A binder at this site on Mitsuokella cyclohexadienyl dehydratase has to cover a mixed surface, where leucine and phenylalanine side chains lie among arginines, histidines and acidic groups. Burying the nonpolar parts also takes water away from their polar neighbours, which then need new partners.

Target sequence: MGITVLRREQQTVLRVGTTGDYRPFTWLRPDGQYEGLDIEWMKRLGRDLGFRVAFVATSWPHLHEELTAGAFEAAIGGISSTRERRQTFLVSEVYRQTGKTILCRSEDAGRYRSLGGLDRPSVRVMFNPGGTNEAFVRRFLTHAAWICHEQNGEIPARIVAGEADVMMTETVEAAYHAARDPRLCAPLLTQPFTHEGFAVLLARGQNGLLRRINAYLAAHPSCVHGE

Starting minibinder, 86 residues: MADYTKYQIQDKLDELLDLAFKYRRKMDAAIRAGDRASAEFYKGKYREQMALVLAFAAASRSPLFGFLQGKLREASEDFDRAFGRS

Folding the sequences together gives this model.
């Protein structure tokens, strides 16, 4: 309850976990500040609902255990609404549409036309651990050469450098990098392998906050489209 | 409203695939053990579950449909390679 009308000095602070490694959604700057589409959206949500947001560092492999342990009450930053997460946590309605796709060197754009073409021993697929990118690769690309790289933000540069052939990612991240580096291409951008959506992940017991976030999303349908 | 519908479709497809992959892993383990009887049993369970997956993927126009058809053929090929096809 309790954050609709507060004395000026007593606003509730919501701790929000974020990885800071997933442009353009969440990025940790060298100066220690978070930036990105999801960071700014969460700040706006807090302002509109009457609470302040404090971002807390997390990682894809540790996100679920840290949320369970109470290191933060919510998490955001390119976090897919999956069945597993909905069974374990509270998950908001979707605020951004996405889907699995690849990023590769521009010179190789014609080589990778389908999942079948990716699922070969000669194709080195790089992905970050602990999230849905790893899950997708392990589930579907059983013949490809897997390269797990812990720092998601480094993967595009490693593709350019020839350390792997494709990055497994999602449409918005792939489009972001392809638009900003002509050496990179998202050849399958318009035909993503999945239909996924990003949502706010909440600790169990945050039912009141969940209801408020979902009401906010229903009242602001533009948040769901186009991003 | 329409956007949550496509996510429900993806969620259902993932649920059906979880069981199919469970059978696939059991089939693979039986192949590694040289256990033809178990491998054939789980190949059968896998095919049965994949029929549901493919029917749902087709009905929902999933971009994974053709790829999953290929995975089903691959399982039969792997079995034959391990135990001798005719």

All structures here are generated by a model, and the effects on binding are predicted by evaluating those interfaces, with nothing measured. Each step makes substitutions in the binder and is compared with the parent, the best design up to that point.

Step 1 combines Asp3→Pro in the binder's opening loop with Phe21→Tyr in helix 1. Asp3 hydrogen-bonds to target Gln97, and Phe21 lies against target Arg139 and Phe140. The variant ranks worse and is set aside. It cannot be placed reliably on the target, so the cost could come from losing the aspartate, stiffening the loop or adding a hydroxyl to the ring.

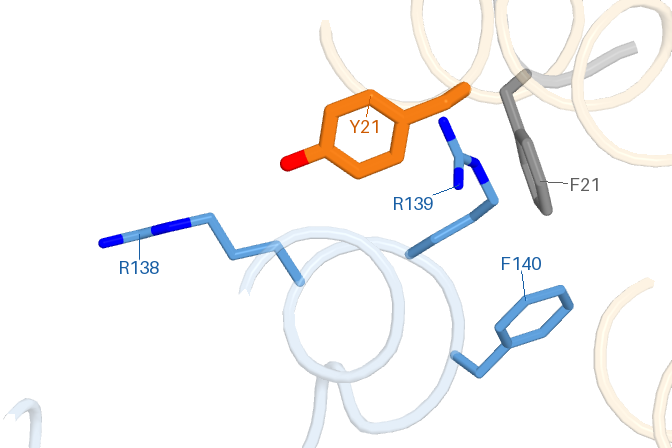
Phe21→Tyr beside target Arg138, Arg139 and Phe140, with the old side chain gray, the new one orange and target residues blue. These views use one predicted model apiece and draw its polar contacts as dashes; the text counts only contacts that most of the models share.

Step 2 neutralizes two acids with Asp14→Ser and Glu74→Gln. Asp14, in helix 1, forms a salt bridge with target Arg139, while Glu74, in helix 3, hydrogen-bonds to target His143 near the like charge of target Asp119. The calculation strongly disfavors the pair, and no dependable binding mode emerges. Any relief of repulsion is perhaps outweighed by weaker polar interactions.

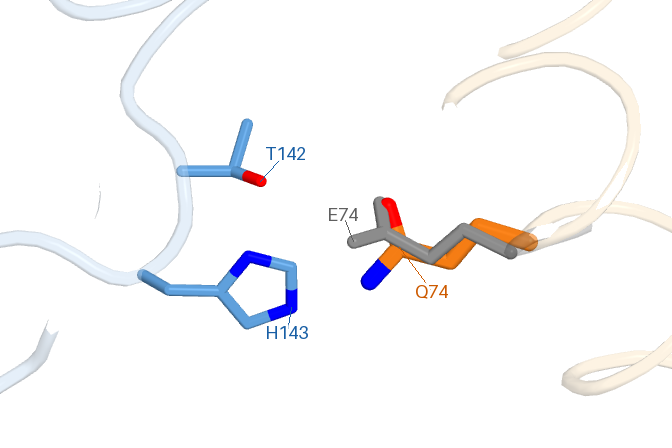
Glu74→Gln with target Thr142 and His143.

In step 3 the substitutions are Met1→Leu and Tyr7→Phe. The terminal Met1 has no lasting target contact, whereas Tyr7 in helix 1 rests on target Val94, Gln97, His195, Glu196 and Gly197. This design ranks better and becomes the parent. Phe7 keeps the same neighbours, and Leu1 stays free of the target. The ring may supply the useful packing without needing a hydroxyl, although the effect cannot be separated from that of Leu1.

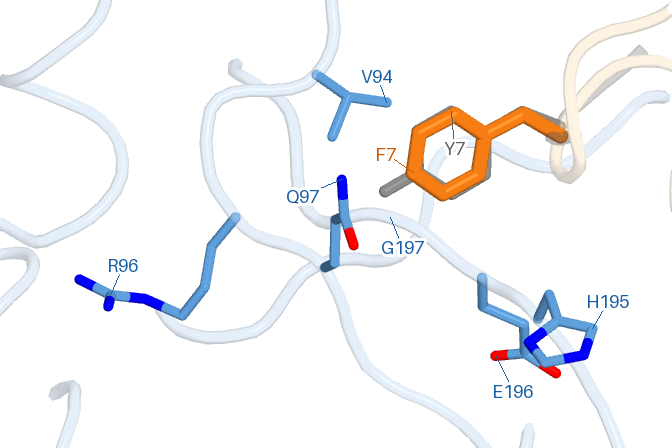
Tyr7→Phe among target Val94, Gln97, His195, Glu196 and Gly197.

Step 4 makes Glu74→His alone, replacing the acid that hydrogen-bonds to target His143. Binding is predicted to be weaker. The histidine finds no stable partner, and elsewhere binder Gln10 and Glu15 lose their packing against target His195 and Arg83, respectively. Glutamate's hold on His143 seems worth the nearby negative charge of target Asp119.

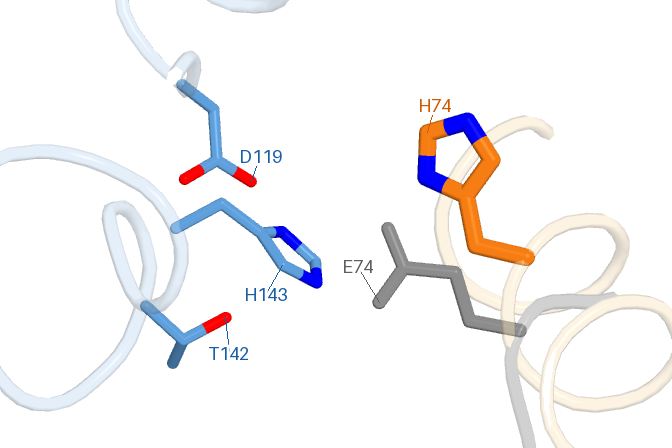
Glu74→His near target Asp119, Thr142 and His143.

Step 5 brings Glu15→Gln and Asp18→Ser to helix 1. In the parent, Glu15 leans on target Arg83, and Asp18 forms salt bridges with target Arg83 and Arg139. The result ranks far worse, with no trustworthy placement. Removing negative charge opposite these arginines is a likely cause, though the share of each substitution is unknown.

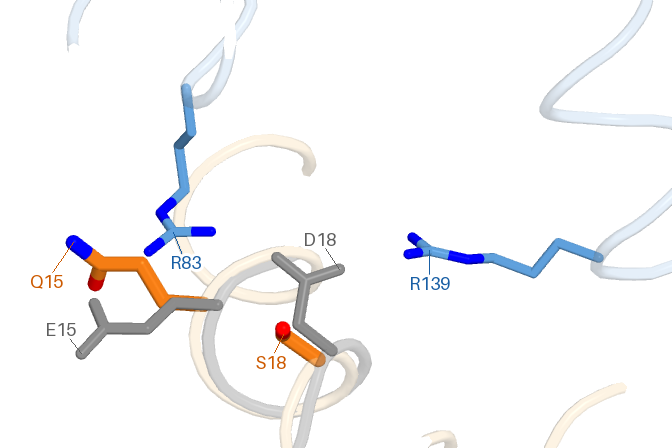
Asp18→Ser and Glu15→Gln by target Arg83 and Arg139, with the variant superimposed on the parent's pose.

Step 6, Leu64→Lys, changes a residue in the loop before helix 3 that touches target Phe140. Predicted binding is much weaker, and the geometry of the complex becomes uncertain. A charged amine is costly to pull out of water and probably suits this nonpolar contact poorly.

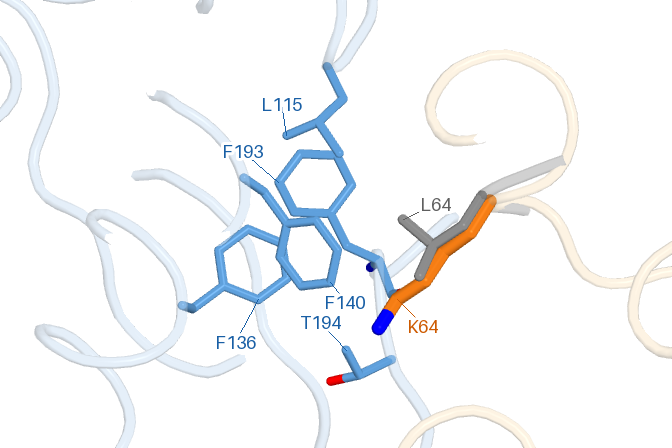
Leu64→Lys near target Leu115, Phe140 and Phe193, with the variant overlaid on the parent's pose.

Step 7 pairs Phe67→Pro with Glu74→Asp in helix 3. Phe67 covers target Leu115, Gly116, Asp119 and Phe140, while Glu74 reaches target His143. This combination is heavily disfavored by the calculation. There is no reliable structure to read, but proline removes the aromatic surface and tends to disrupt a helix, and aspartate may fall short of the histidine.

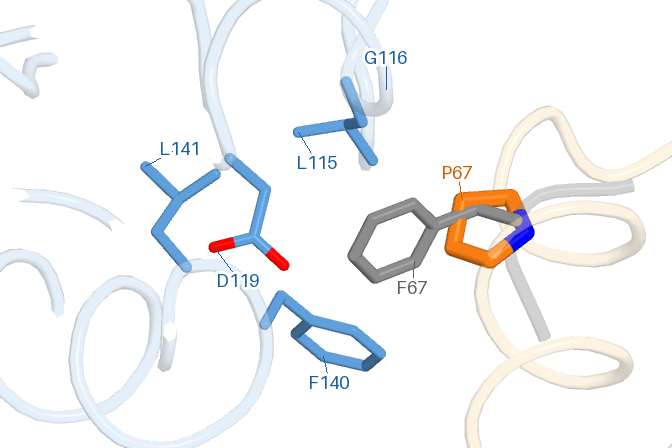
Phe67→Pro opposite target Leu115, Gly116, Asp119 and Phe140.

Step 8 is Asp14→Trp, at a position that in the current parent only grazes target Arg83 and Arg139. It ranks worse. The indole does settle against target Phe136, Arg139 and Phe140, but binder Gln10 loses its packing on target His195. The added surface apparently fails to repay that disturbance or the loss of an acid near the arginines.

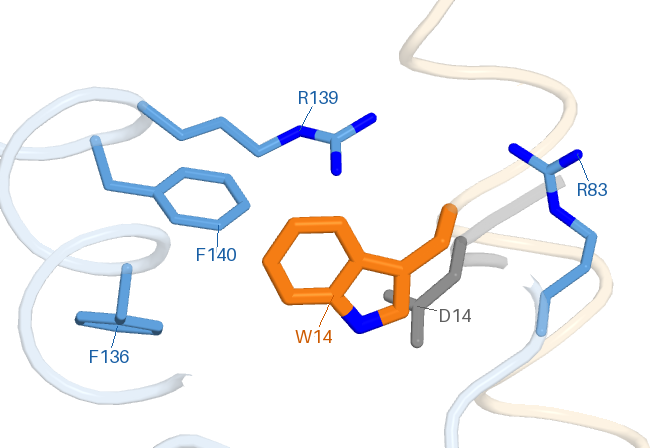
Asp14→Trp with target Arg83, Phe136, Arg139 and Phe140.

Step 9 makes Leu68→Ile in helix 3, where the leucine just brushes target Phe140. The calculation disfavors it and leaves the binder's position unsettled. So slight a contact does not explain the result; isoleucine's branching near the backbone may suit the helix less well.

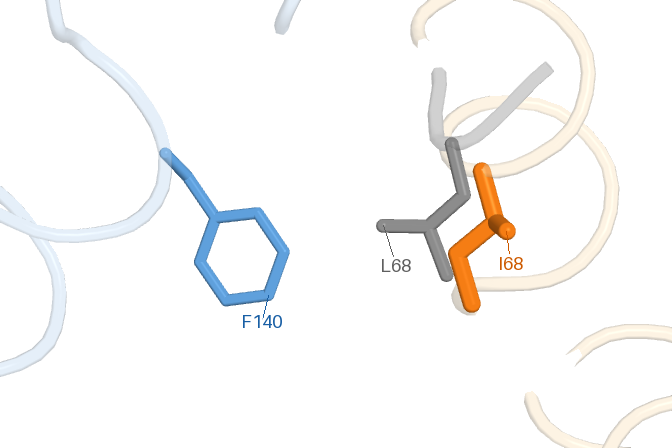
Leu68→Ile next to target Phe140.

Step 10 couples Phe7→Tyr with Glu15→Lys, restoring the hydroxyl on the ring by target Val94 and Gln97 and reversing the charge against target Arg83. The variant is predicted to bind more weakly. Tyr7 no longer touches Gln97, Lys15 still lies against Arg83, and binder Gln10 stops packing against target His195. This fits a preference for phenylalanine, but repulsion between lysine and arginine could equally be responsible.

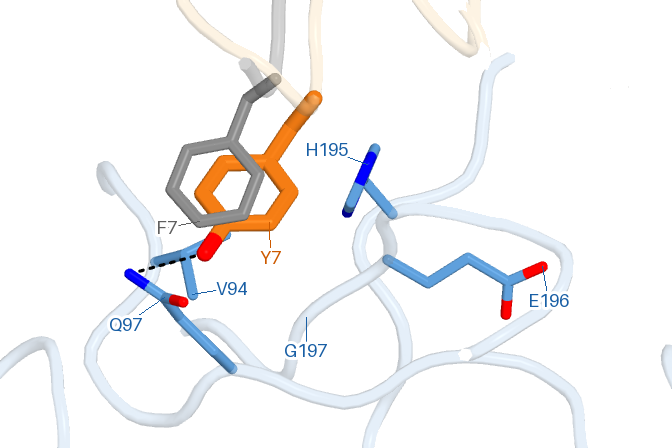
Phe7→Tyr amid target Val94, Gln97 and His195 to Gly197.

Step 11 introduces Asp14→Gly and Phe21→Leu. Asp14 skims target Arg83 and Arg139, and Phe21 spans target Arg139 and Phe140. The pair ranks below the parent. Gly14 scarcely reaches Arg139, and Leu21 keeps Arg139 but loses Phe140. Binder Asp11 and Glu15 gain interactions around target Arg83, while binder Asp18 loses its salt bridge there and Gln10 lets go of target His195. A flexible glycine and a smaller side chain at 21 may allow helix 1 to shift.

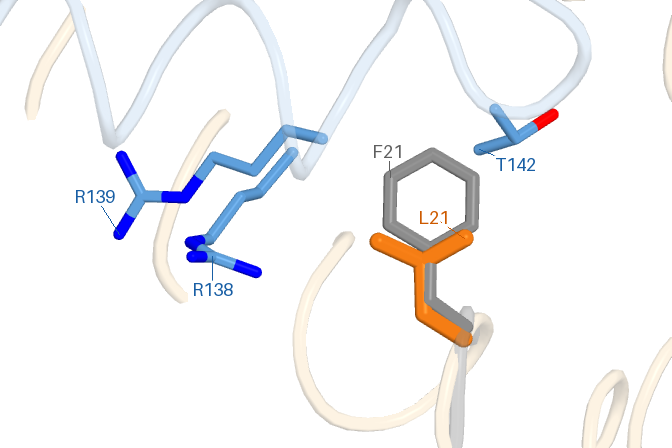
Phe21→Leu near target Arg138, Arg139 and Thr142, with the parent binder superimposed on the variant's pose.

Step 12 alters two aromatics with Phe7→Met and Phe67→Tyr. The first sits by target Val94 and His195, the second over target Leu115 and Phe140. The design ranks far worse, and no convincing complex forms in the model. Flexible methionine may be a poor replacement for a flat ring, but the tyrosine could also contribute.

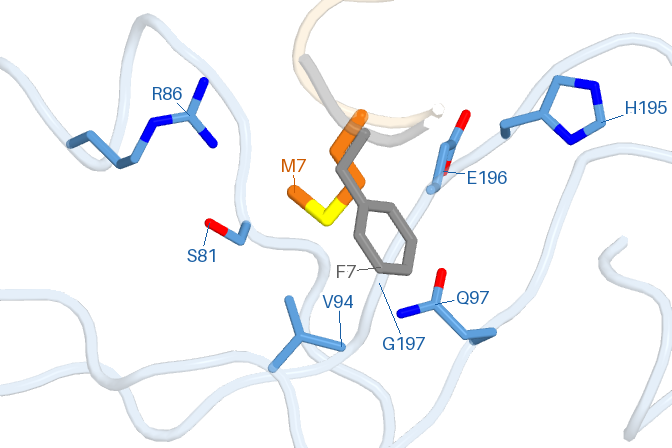
Phe7→Met with target residues including Arg86, Val94, Gln97 and His195.

Step 13, Asp11→Glu, lengthens the helix 1 acid that pairs with target Arg86. Weaker binding is predicted. Glu11 retains the salt bridge, packs against target Arg83 and hydrogen-bonds to its backbone, and binder Glu15 gains a salt bridge to that same residue. However, binder Pro63 comes off target Phe193, so the longer side chain may buy local polar contacts at the expense of nonpolar packing elsewhere.

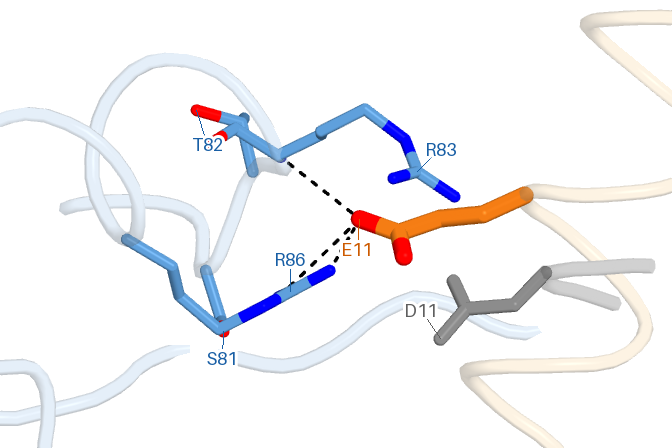
Asp11→Glu beside target Ser81, Thr82, Arg83 and Arg86.

Step 14 makes two loop substitutions, Tyr4→Met and Leu64→Ile. Tyr4 has no consistent partner on the target, and Leu64 contacts target Phe140. The calculation favors this variant, and both substitutions pass into the new parent. Met4 remains unengaged, while Ile64 reaches target Leu115 and Phe193 as well as Phe140. A better fit to this hydrophobic patch is the likely reason, though a contribution from Met4 cannot be excluded.

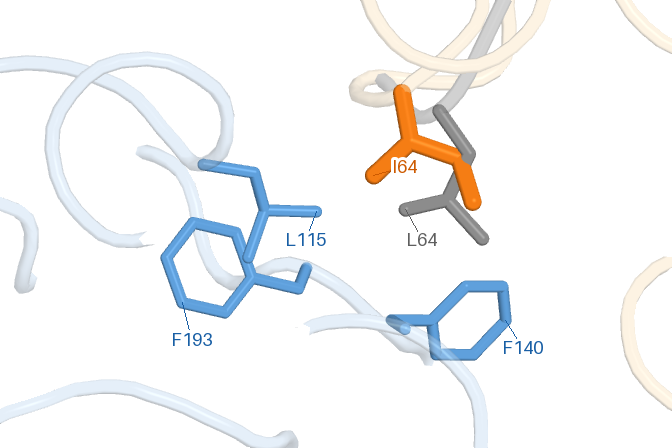
Leu64→Ile with target Leu115, Phe140 and Phe193.

Step 15 is Leu52→Lys in helix 2, where the leucine makes no persistent contact with the target. It ranks better and is carried forward. The lysine makes none either, so contacts do not account for the gain. An effect on the binder's own surface or fold is possible.

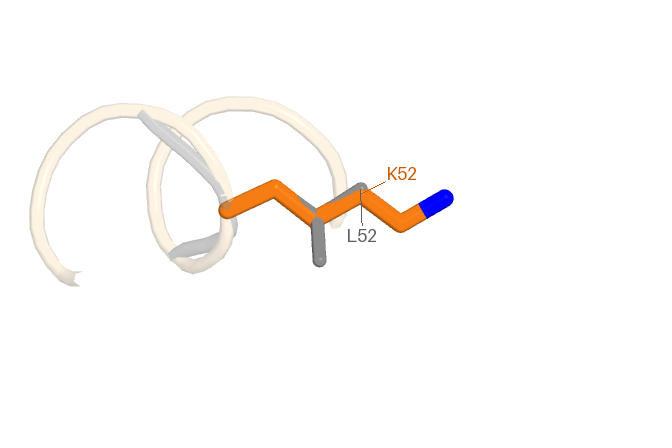
Leu52→Lys, with no target residue near enough to draw.

In step 16, Phe7→Leu accompanies Lys71→Leu. Phe7 still occupies its site by target Val94 and Gln97. Lys71, in helix 3, forms a salt bridge with target Asp119 and hydrogen-bonds to target Thr142 and the Phe140 backbone. The variant is disfavored by the calculation. Leu7 makes only glancing contacts and Leu71 no steady ones. Binder Asp14 regains its salt bridge to target Arg139, but binder Lys6, Glu15 and Phe67 lose interactions. Leucine seems to replace neither the ring's breadth nor the amine's polar bonds, and either loss could matter.

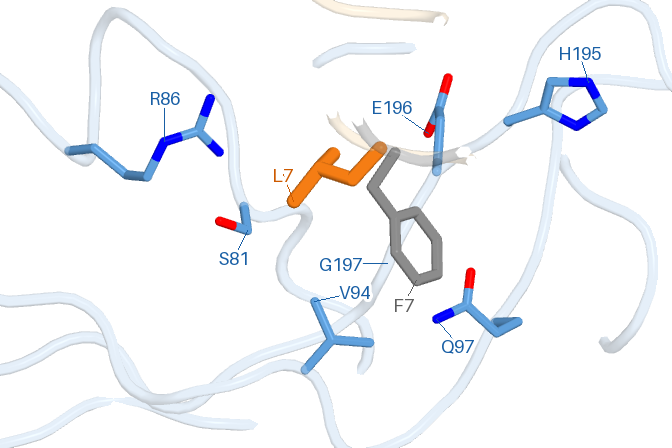
Phe7→Leu among target Ser81, Arg86, Val94, Gln97 and His195.

Step 17 joins Lys6→Tyr to Phe67→Met. In this parent, Lys6 of helix 1 hydrogen-bonds to target Gln97 and lies along target His195, while Phe67 covers target Leu115, Gly116, Asp119 and Phe140. Much weaker binding is computed. Tyr6 keeps only His195, and Met67 only Leu115 and Phe140. Both parts of the interface thin out, which probably outweighs new packing of binder Lys71 on target Phe140.

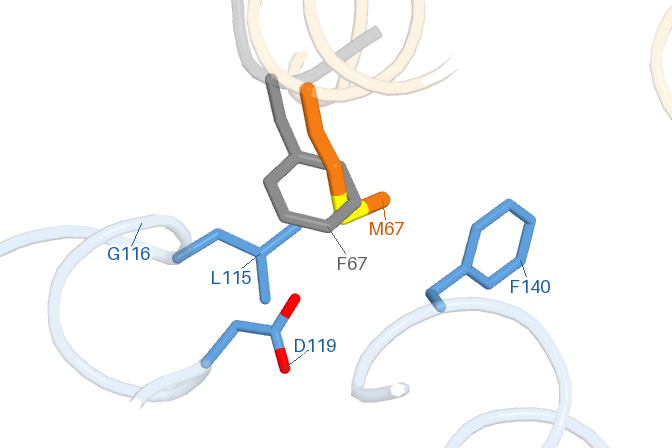
Phe67→Met facing target Leu115, Gly116, Asp119 and Phe140.

Step 18 combines Asp11→Glu, at the salt bridge to target Arg86, with Phe67→Tyr, on the patch around target Leu115 and Phe140. It ranks worse than the parent. Glu11 keeps the bridge, and binder Asp14 gains one to target Arg139. Tyr67 preserves the ring's packing and hydrogen-bonds to the Phe140 backbone, while binder Lys71 loses its own bond there. The hydroxyl may simply displace an existing donor, but Glu11 alone is disfavored in step 13, so the tyrosine's effect remains unclear.

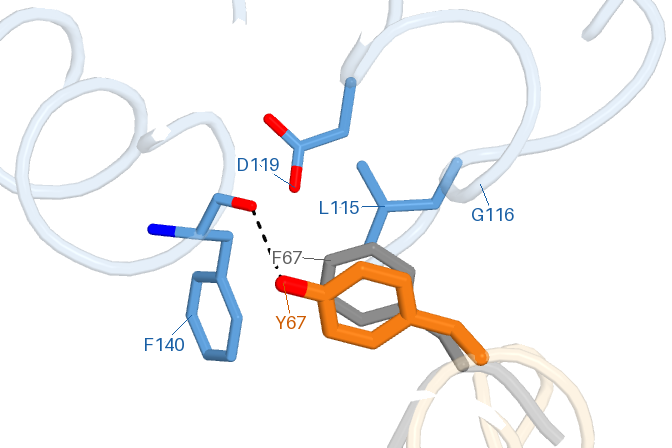
Phe67→Tyr alongside target Leu115, Gly116, Asp119 and Phe140.

The best design overall is the one from step 15, carrying Met1→Leu, Tyr4→Met, Tyr7→Phe, Leu52→Lys and Leu64→Ile. It ranks far better than the start, and its interface is predicted with confidence.

Its sequence: LADMTKFQIQDKLDELLDLAFKYRRKMDAAIRAGDRASAEFYKGKYREQMAKVLAFAAASRSPIFGFLQGKLREASEDFDRAFGRS

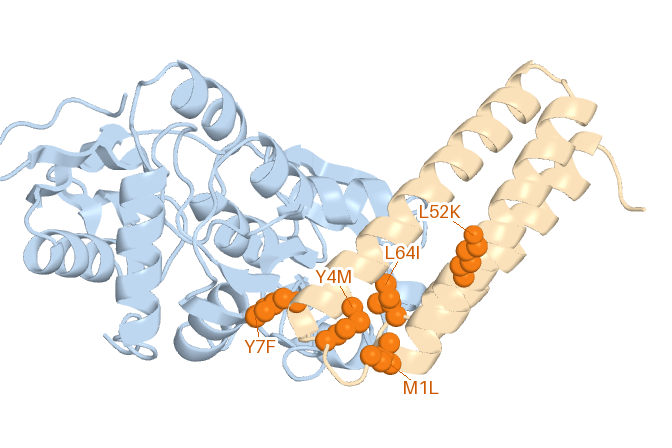
The whole final complex, with the target pale blue, the binder pale orange and side chains that differ from the start as orange spheres.

For this target, the predictions favor two areas of packing edged by polar partners. In one, binder Phe7 lays a flat ring against target Val94, Gln97 and His195 to Gly197, with binder Lys6 and Gln10 supplying hydrogen bonds. In the other, binder Leu17, Phe21, Pro63, Ile64 and Phe67 cover the nonpolar surface around target Leu115, Phe140 and Phe193. The best-ranked combination has a branched aliphatic side chain at 64 and phenylalanines at 7, 21 and 67, although the evidence for those rings comes entirely from paired substitutions.

Around these areas, the calculation favors short acids at binder positions 11 and 18 facing target Arg83, Arg86 and Arg139, with Asp14 and Glu15 retained nearby. The preferred design also keeps a lysine at 71 for target Asp119 and a glutamate at 74 for target His143, along with Leu68 at the rim and Lys52 outside the contact surface. The predictions argue against a lysine at 64, proline within helix 3, trading the rings for aliphatic side chains, and stripping acids from opposite the arginines. They also discourage larger side chains at 11 or 14, which add local contacts while loosening others.